Engineer: The target is the YjbR protein from Actinomycetota.

Target sequence: MVTEQDVRRSALALPATTEKPSYGTPGFRVRDKLFARLRDADTLVVFVADLSEKDALIASAPDRYFTTPHYDGYASVLVRLSEVGVEDLADILLESWRVRAPARLVAEFDAS

Starting minibinder: MISEEEFRRLLREIVRYYRRYRRRHPEKAERFLALLVLLARLGPREGAVEEAARAFRRLAEEEAQ

The two are predicted to dock like this:
Amino acid sequence: MVTEQDVRRSALALPATTEKPSYGTPGFRVRDKLFARLRDADTLVVFVADLSEKDALIASAPDRYFTTPHYDGYASVLVRLSEVGVEDLADILLESWRVRAPARLVAEFDAS
Amino acid sequence: MISEEEFRRLLREIVRYYRRYRRRHPEKAERFLALLVLLARLGPREGAVEEAARAFRRLAEEEAQ
């Protein structure tokens, strides 16, 4: 079971990442741009490249990825943390970070 | 016949390749996405899943270069 501490640890391991709480829950920003937010103990909000990727993620693992009417039309997707392992969590956070980070930072990270 | 678990693993793998290549090779990545969409509509059925899995392996081998 993935915990809030697992999310914090994995997110803060990413370059240029800081934590800034929003409405009493953890938010994670790369160069001041939000890329992940814990909505509650089981729900992580992450960003995707576009609506096609959102649909692909939900189709690939509907138990893990979902959306609600509030998020429809936005390039963000909700993740059920109870449906992910720690290794998958790290990949999910890295991909969201790539969407929100400056292109130069992403290129530098992928080159290393 | 592929189990539902194996089918979901295949879908996740295709998504991984799509996300890996979408920034550098968007035309190649689009082929992974097309495979995902097709499989998601069909479900874990015998014939279509086997052909899609072979197509994915061929495409993934091309992208391993």

Analyst: All structures and binding changes here are computed predictions, not laboratory measurements.

Engineer: Leu11, in the binder's first helix, rests against target Ser60. Tell me whether Leu11Val leaves predicted binding better or worse than the starting design's.

Analyst: Worse. The mutant has no reliable placement on the target. Valine is shorter than leucine and branches closer to the backbone, so it may reach the surface less well. The starting design remains the running best.

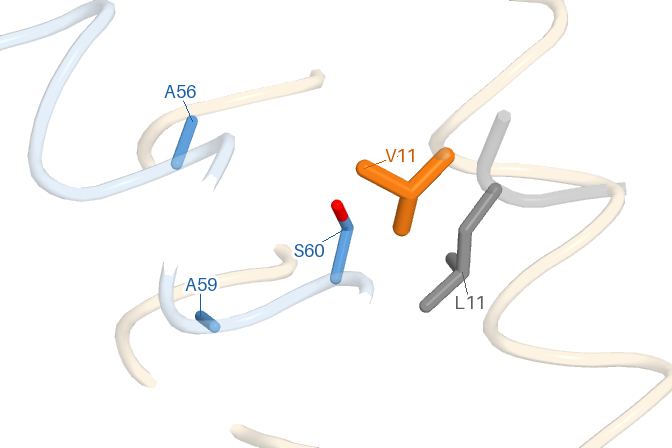
Leu11Val near target Ala56, Ala59 and Ser60, with the old side chain gray, the new one orange and target residues blue. Each close-up shows one of several predicted models, with close polar atoms joined by dashes; the discussion ignores those that don't recur across predictions.

Engineer: In the binder's second helix, Leu36 contacts target Ala56 and Ser60. Would you expect better or worse binding after Leu36Tyr?

Analyst: Worse, apparently. No dependable bound arrangement emerges. Tyrosine's ring may be too bulky to lie against these small residues on the target helix.

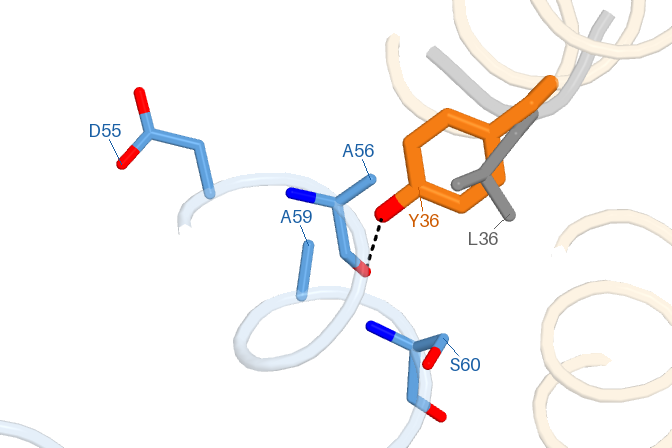
Leu36Tyr beside target Asp55, Ala56, Ala59 and Ser60.

Engineer: Binder Arg8, in the first helix, only grazes target Ser60. How's predicted binding affected by Arg8Glu?

Analyst: Negatively. The binder's position becomes uncertain. So faint an original contact hardly explains the loss, though arginine's length or positive charge might matter.

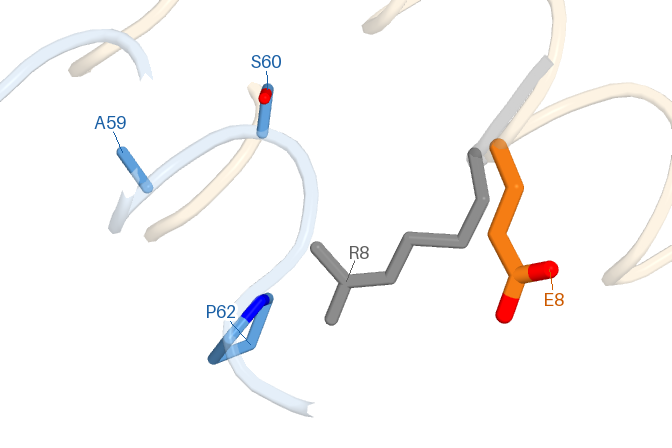
Arg8Glu with target Ala59, Ser60 and Pro62.

Engineer: Arg19, in the same helix, forms a salt bridge with target Glu53 and lies against Leu57 and Glu95. Would the Arg19Phe mutant be predicted to bind more weakly than the running best, or more strongly?

Analyst: More weakly, most likely. Its contacts can't be assigned reliably. Phenylalanine could suit a leucine neighbor, but it offers no charge to the two glutamates, which probably matters more.

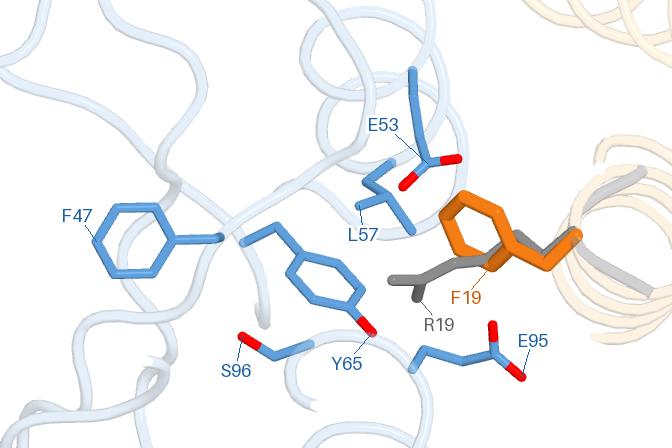
Arg19Phe overlaid on the earlier design's pose, near target Glu53, Leu57 and Glu95.

Engineer: Further along that binder helix, Arg23 brushes target Arg98 and Val99. Tag the prediction for Arg23Glu as better, worse or a tie.

Analyst: Worse. The modelled complex is uncertain. The target is acidic overall, so replacing a positive charge with a negative one may be unfavorable despite its nearby Arg98.

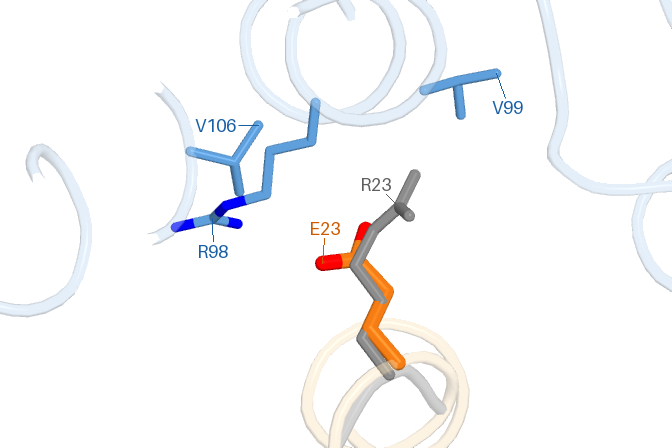
Arg23Glu overlaid on the earlier design's pose, near target Arg98, Val99 and Val106.

Engineer: Arg19Lys replaces the binder arginine that meets target Glu53, Leu57 and Glu95. Tell me whether predicted binding is better or worse than for the running best.

Analyst: Worse. There is no trustworthy placement. Lysine keeps the positive charge, so charge alone seems insufficient. Arginine's longer reach and its flat guanidinium group, which can donate several hydrogen bonds, may be needed.

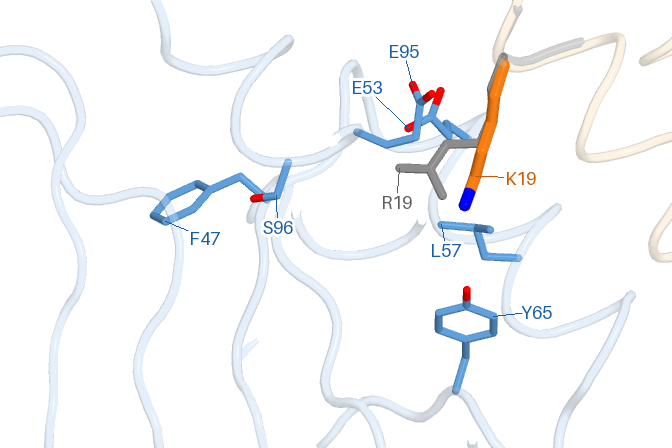
Arg19Lys overlaid on the earlier design's pose, among target Glu53, Leu57 and Glu95.

Engineer: Would the modelled binder bind better or worse after Leu36Gln, which replaces its leucine against target Ala56 and Ser60?

Analyst: Neither, it should be similar. Gln36 touches target Ala56 and hydrogen bonds to its backbone. Elsewhere, binder Arg12 meets target Ser60 and is no longer near the like-charged Arg64, binder Arg23 pairs with target Asp110, and binder Leu33 reaches target Ser52. A flexible amide apparently fits where tyrosine's ring doesn't, but the new contacts bring no net gain. Leucine stays.

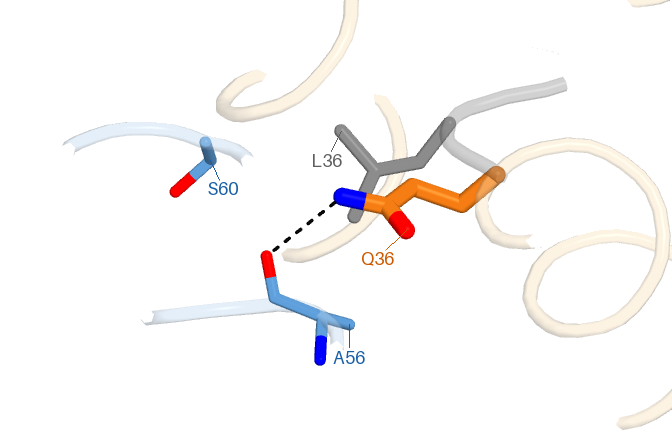
Leu36Gln next to target Ala56 and Ser60.

Engineer: How's predicted binding affected by Leu11Asp, at the binder leucine resting on target Ser60?

Analyst: Negatively, by a wide margin. No clear binding mode appears. Burying aspartate's charge means stripping away water, and there is probably no partner here to repay that cost.

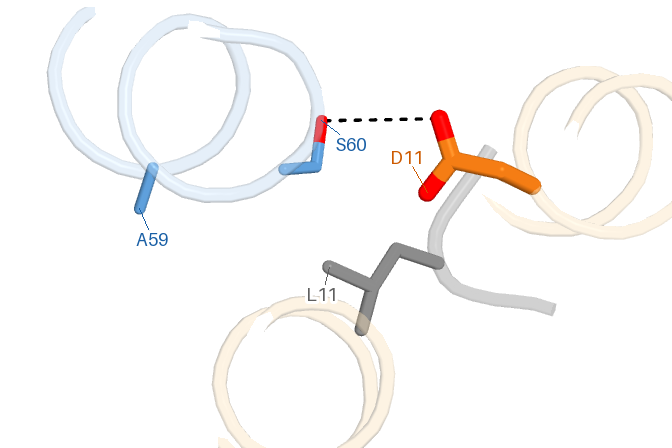
Leu11Asp facing target Ala59 and Ser60.

Engineer: Leu11Ile alters that same contact with target Ser60. Would you expect this mutant to bind more weakly than the running best, or more strongly?

Analyst: More weakly, most likely. Its placement is unreliable. Isoleucine matches leucine in size and is also nonpolar, which suggests that side-chain shape matters here, at least in this design.

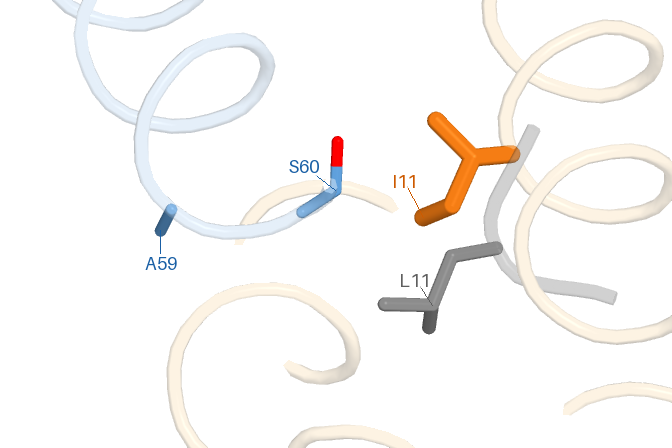
Leu11Ile beside target Ala59 and Ser60.

Engineer: Arg8Gln replaces the binder arginine that skims target Ser60. Tag its predicted outcome as better, worse or a tie.

Analyst: Worse. The complex is too uncertain to interpret. Since glutamine is neutral, the loss with glutamate probably reflects more than an added negative charge: arginine itself seems to contribute.

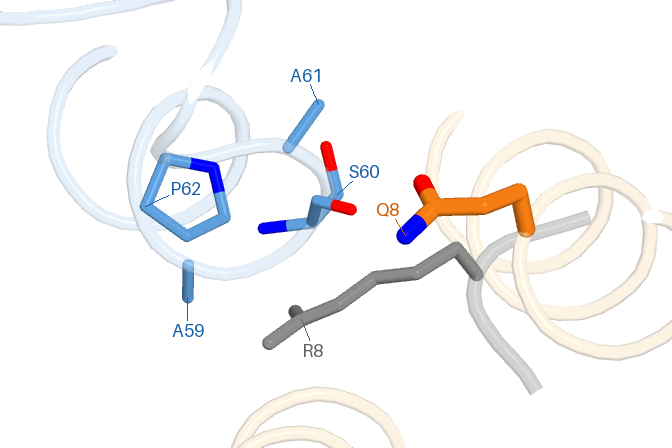
Arg8Gln near target Ala59, Ser60, Ala61 and Pro62.

Engineer: Ala40, in the binder's second helix, scarcely reaches target Ala59. Tell me whether Ala40Val leaves predicted binding better or worse than for the running best.

Analyst: Far better. Val40 sits against target Asp55 and Ala56. The first helix gains contacts too: binder Arg8 settles on target Ser60, and binder Leu11 on target Ala59. Binder Arg12 hydrogen bonds to the backbone of target Ser60 and is no longer close to Arg64. Valine's extra methyl groups plausibly fill a gap and help seat both helices. This mutant becomes the running best.

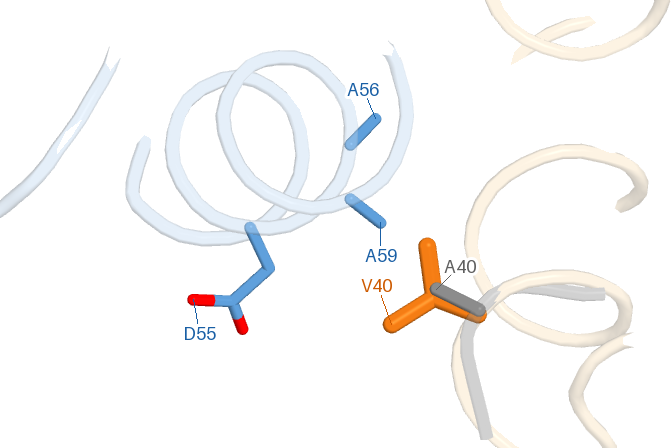
Ala40Val with the old binder overlaid on the new pose, beside target Asp55, Ala56 and Ala59.

Engineer: With Val40 in place, binder Leu11 contacts target Ala59 and Ser60. Would you expect better or worse binding after Leu11Ile in this design?

Analyst: Neither, it should be similar. Ile11 keeps both contacts and adds target Ala56. The same substitution is unfavorable in the starting design, so Val40 may make the interface more tolerant of a shape change. Leu11 is retained.

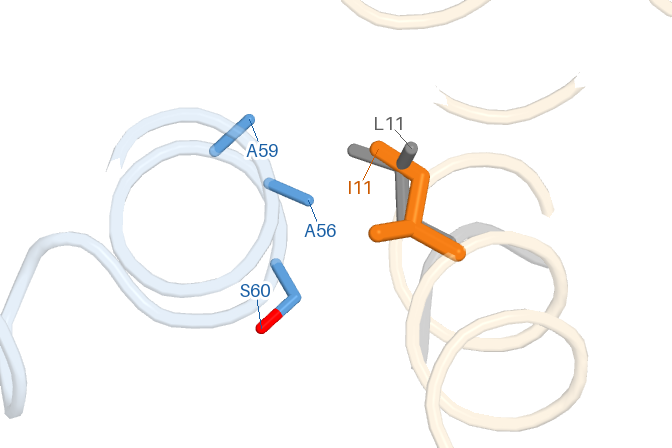
Leu11Ile with target Ala56, Ala59 and Ser60.

Engineer: Val15, in the binder's first helix, now makes only glancing contact with target Ala56 and Leu57. How's predicted binding affected by Val15Ile?

Analyst: Positively. Ile15 lies properly against both. Its additional carbon probably closes the distance to this hydrophobic patch while preserving valine's branching. Ile15 joins Val40 in the running best.

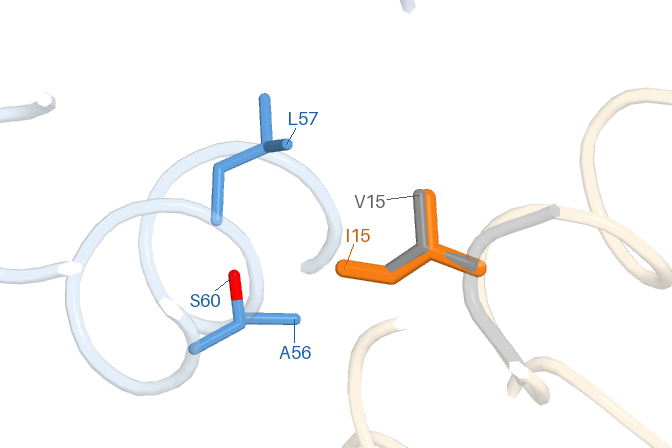
Val15Ile facing target Ala56, Leu57 and Ser60.

Engineer: Binder Leu33, in the second helix, leans on target Ser52. Would the Leu33Gln mutant be predicted to bind more weakly or more strongly?

Analyst: More weakly, most likely. Gln33 still touches target Ser52 and adds a hydrogen bond to Asp50. Binder Leu11 gains contact with target Ala56, binder Arg19 adds packing against target Glu53, and binder Arg23 forms a salt bridge with target Glu95. However, Arg23 leaves target Val106, and binder Leu36 leaves target Ala56. The new polar contacts may not repay the lost packing and the cost of desolvating an amide. Leu33 stays.

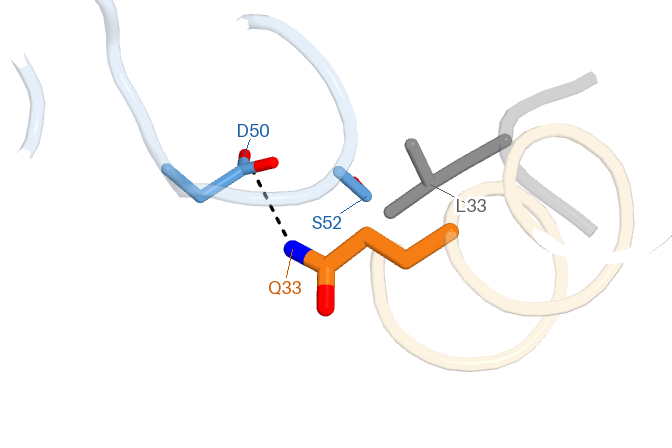
Leu33Gln beside target Asp50 and Ser52.

Engineer: Arg12, in the binder's first helix, hydrogen bonds to the backbone of target Ser60. Tag the prediction for Arg12Ala as better, worse or a tie.

Analyst: Tie. Ala12 hardly reaches Ser60, and the salt bridge between binder Arg23 and target Asp110 also disappears. Neither polar link seems essential, perhaps because water can satisfy those groups about as well. The running best keeps Arg12.

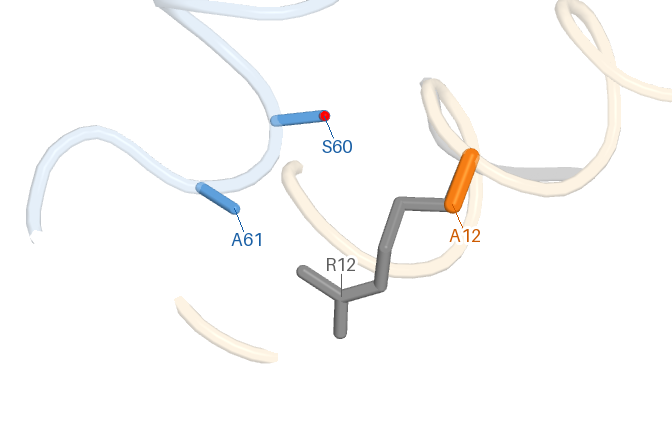
Arg12Ala near target Ser60 and Ala61.

Engineer: Phe7, also in the first helix, has no consistent contact with the target. Would the modelled binder bind better or worse after Phe7Trp?

Analyst: Neither, it should be similar. Trp7 just brushes target Ala59, and binder Arg8 gains a hydrogen bond to that residue's backbone. Meanwhile, binder Arg23 loses its salt bridge to target Asp110, and binder Val40 loses contact with target Asp55. These changes may cancel out. The substitution isn't carried forward.

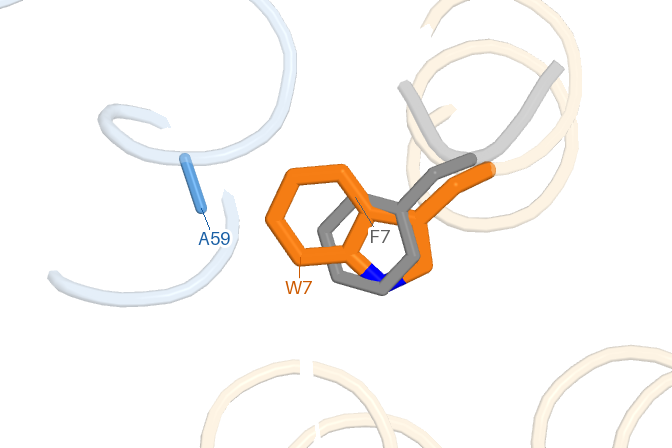
Phe7Trp next to target Ala59.

Engineer: In the running best, Arg19 forms a salt bridge with target Glu53 and rests against Glu95. How's predicted binding affected by Arg19Asn?

Analyst: Very negatively. Even with Val40 and Ile15, the binder has no dependable placement. Asparagine is short and neutral, so it cannot replace the salt bridge. Together with the phenylalanine and lysine results, this suggests the site needs both arginine's charge and its geometry.

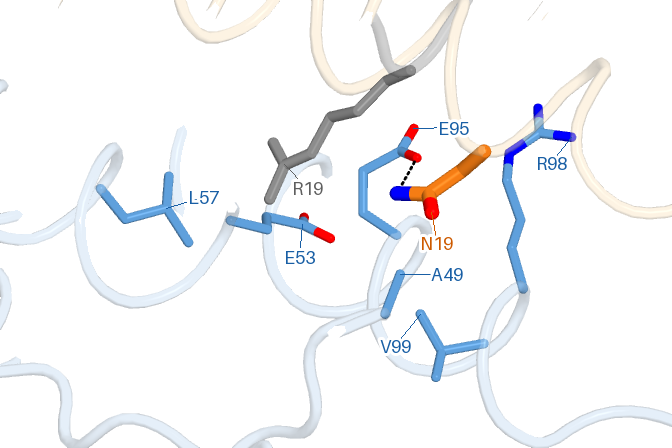
Arg19Asn among target Glu53, Leu57, Glu95 and Val99.

Engineer: Binder Leu11 lies against target Ala59 and Ser60. Would you expect the Leu11Arg mutant to bind more weakly than the running best, or more strongly?

Analyst: Far more weakly, most likely. No convincing complex emerges. Both aspartate and arginine bring large predicted losses here, so this position probably needs a nonpolar side chain of about leucine's size and tolerates neither charge.

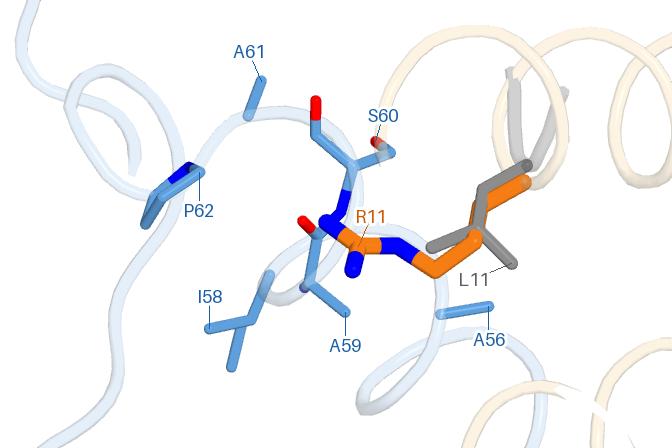
Leu11Arg overlaid on the earlier design's pose, near target Ala56, Ala59 and Ser60.

Engineer: Binder Arg8 now runs alongside target Ser60 and Pro62. Tag the prediction for Arg8Tyr as better, worse or a tie.

Analyst: Worse, and by a lot. Tyr8 only skims target Ala59 and Ser60, and the Pro62 contact is gone. A rigid ring may be unable to follow the surface where the target helix turns into a loop. Like glutamate and glutamine, tyrosine also lacks arginine's positive charge, so the effects of shape and charge can't be separated.

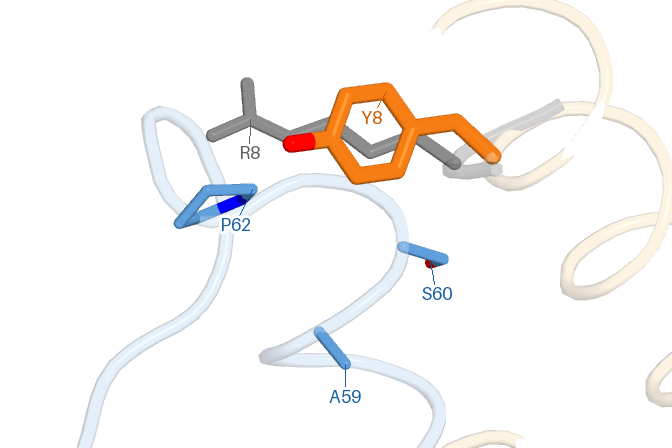
Arg8Tyr with target Ala59, Ser60 and Pro62.

Engineer: Which design comes out best overall?

Analyst: Ala40Val+Val15Ile. It is predicted to bind far better than the starting design, and its interface is modelled with confidence.

Final sequence: MISEEEFRRLLREIIRYYRRYRRRHPEKAERFLALLVLLVRLGPREGAVEEAARAFRRLAEEEAQ

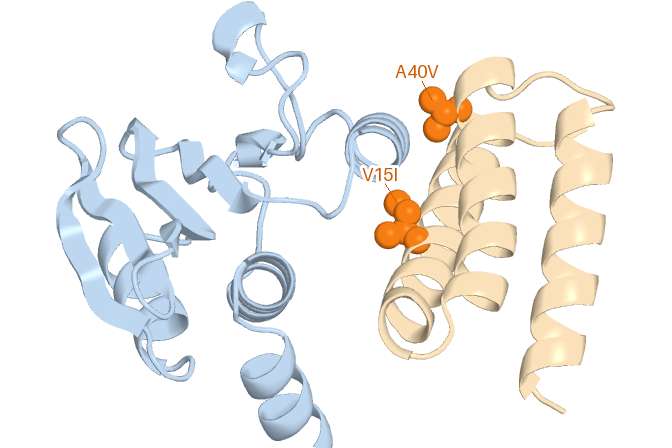
The whole final complex, with the target pale blue, the binder pale orange and the side chains from Ala40Val+Val15Ile as orange spheres.

Engineer: What does this target want from a binder?

Analyst: The predictions favor medium-sized aliphatic side chains fitted closely along the target helix from Ser52 to Ser60. Binder Val40, against target Asp55 and Ala56, brings the largest gain, and binder Ile15, against target Ala56 and Leu57, adds to it. Leucines at binder positions 11, 33 and 36 complete that surface. Glutamine is tolerated at 36 in the starting design, and isoleucine at 11 once Val40 is present.

They also favor arginine at binder position 19, paired with target Glu53, and at 8, against target Ser60 and Pro62. Binder Tyr18 hydrogen bonds to target Asp50 and binder Arg22 forms a salt bridge with target Glu53, though no substitution tests either. Binder positions 7 and 12 look more forgiving.

On the binder, the predictions argue against replacing Arg8 or Arg19, shortening or charging position 11, and placing glutamate at 23, glutamine at 33 or tyrosine at 36. They reward modest nonpolar extensions where a side chain falls just short of the target, while an added hydrogen bond is no assurance of better predicted binding.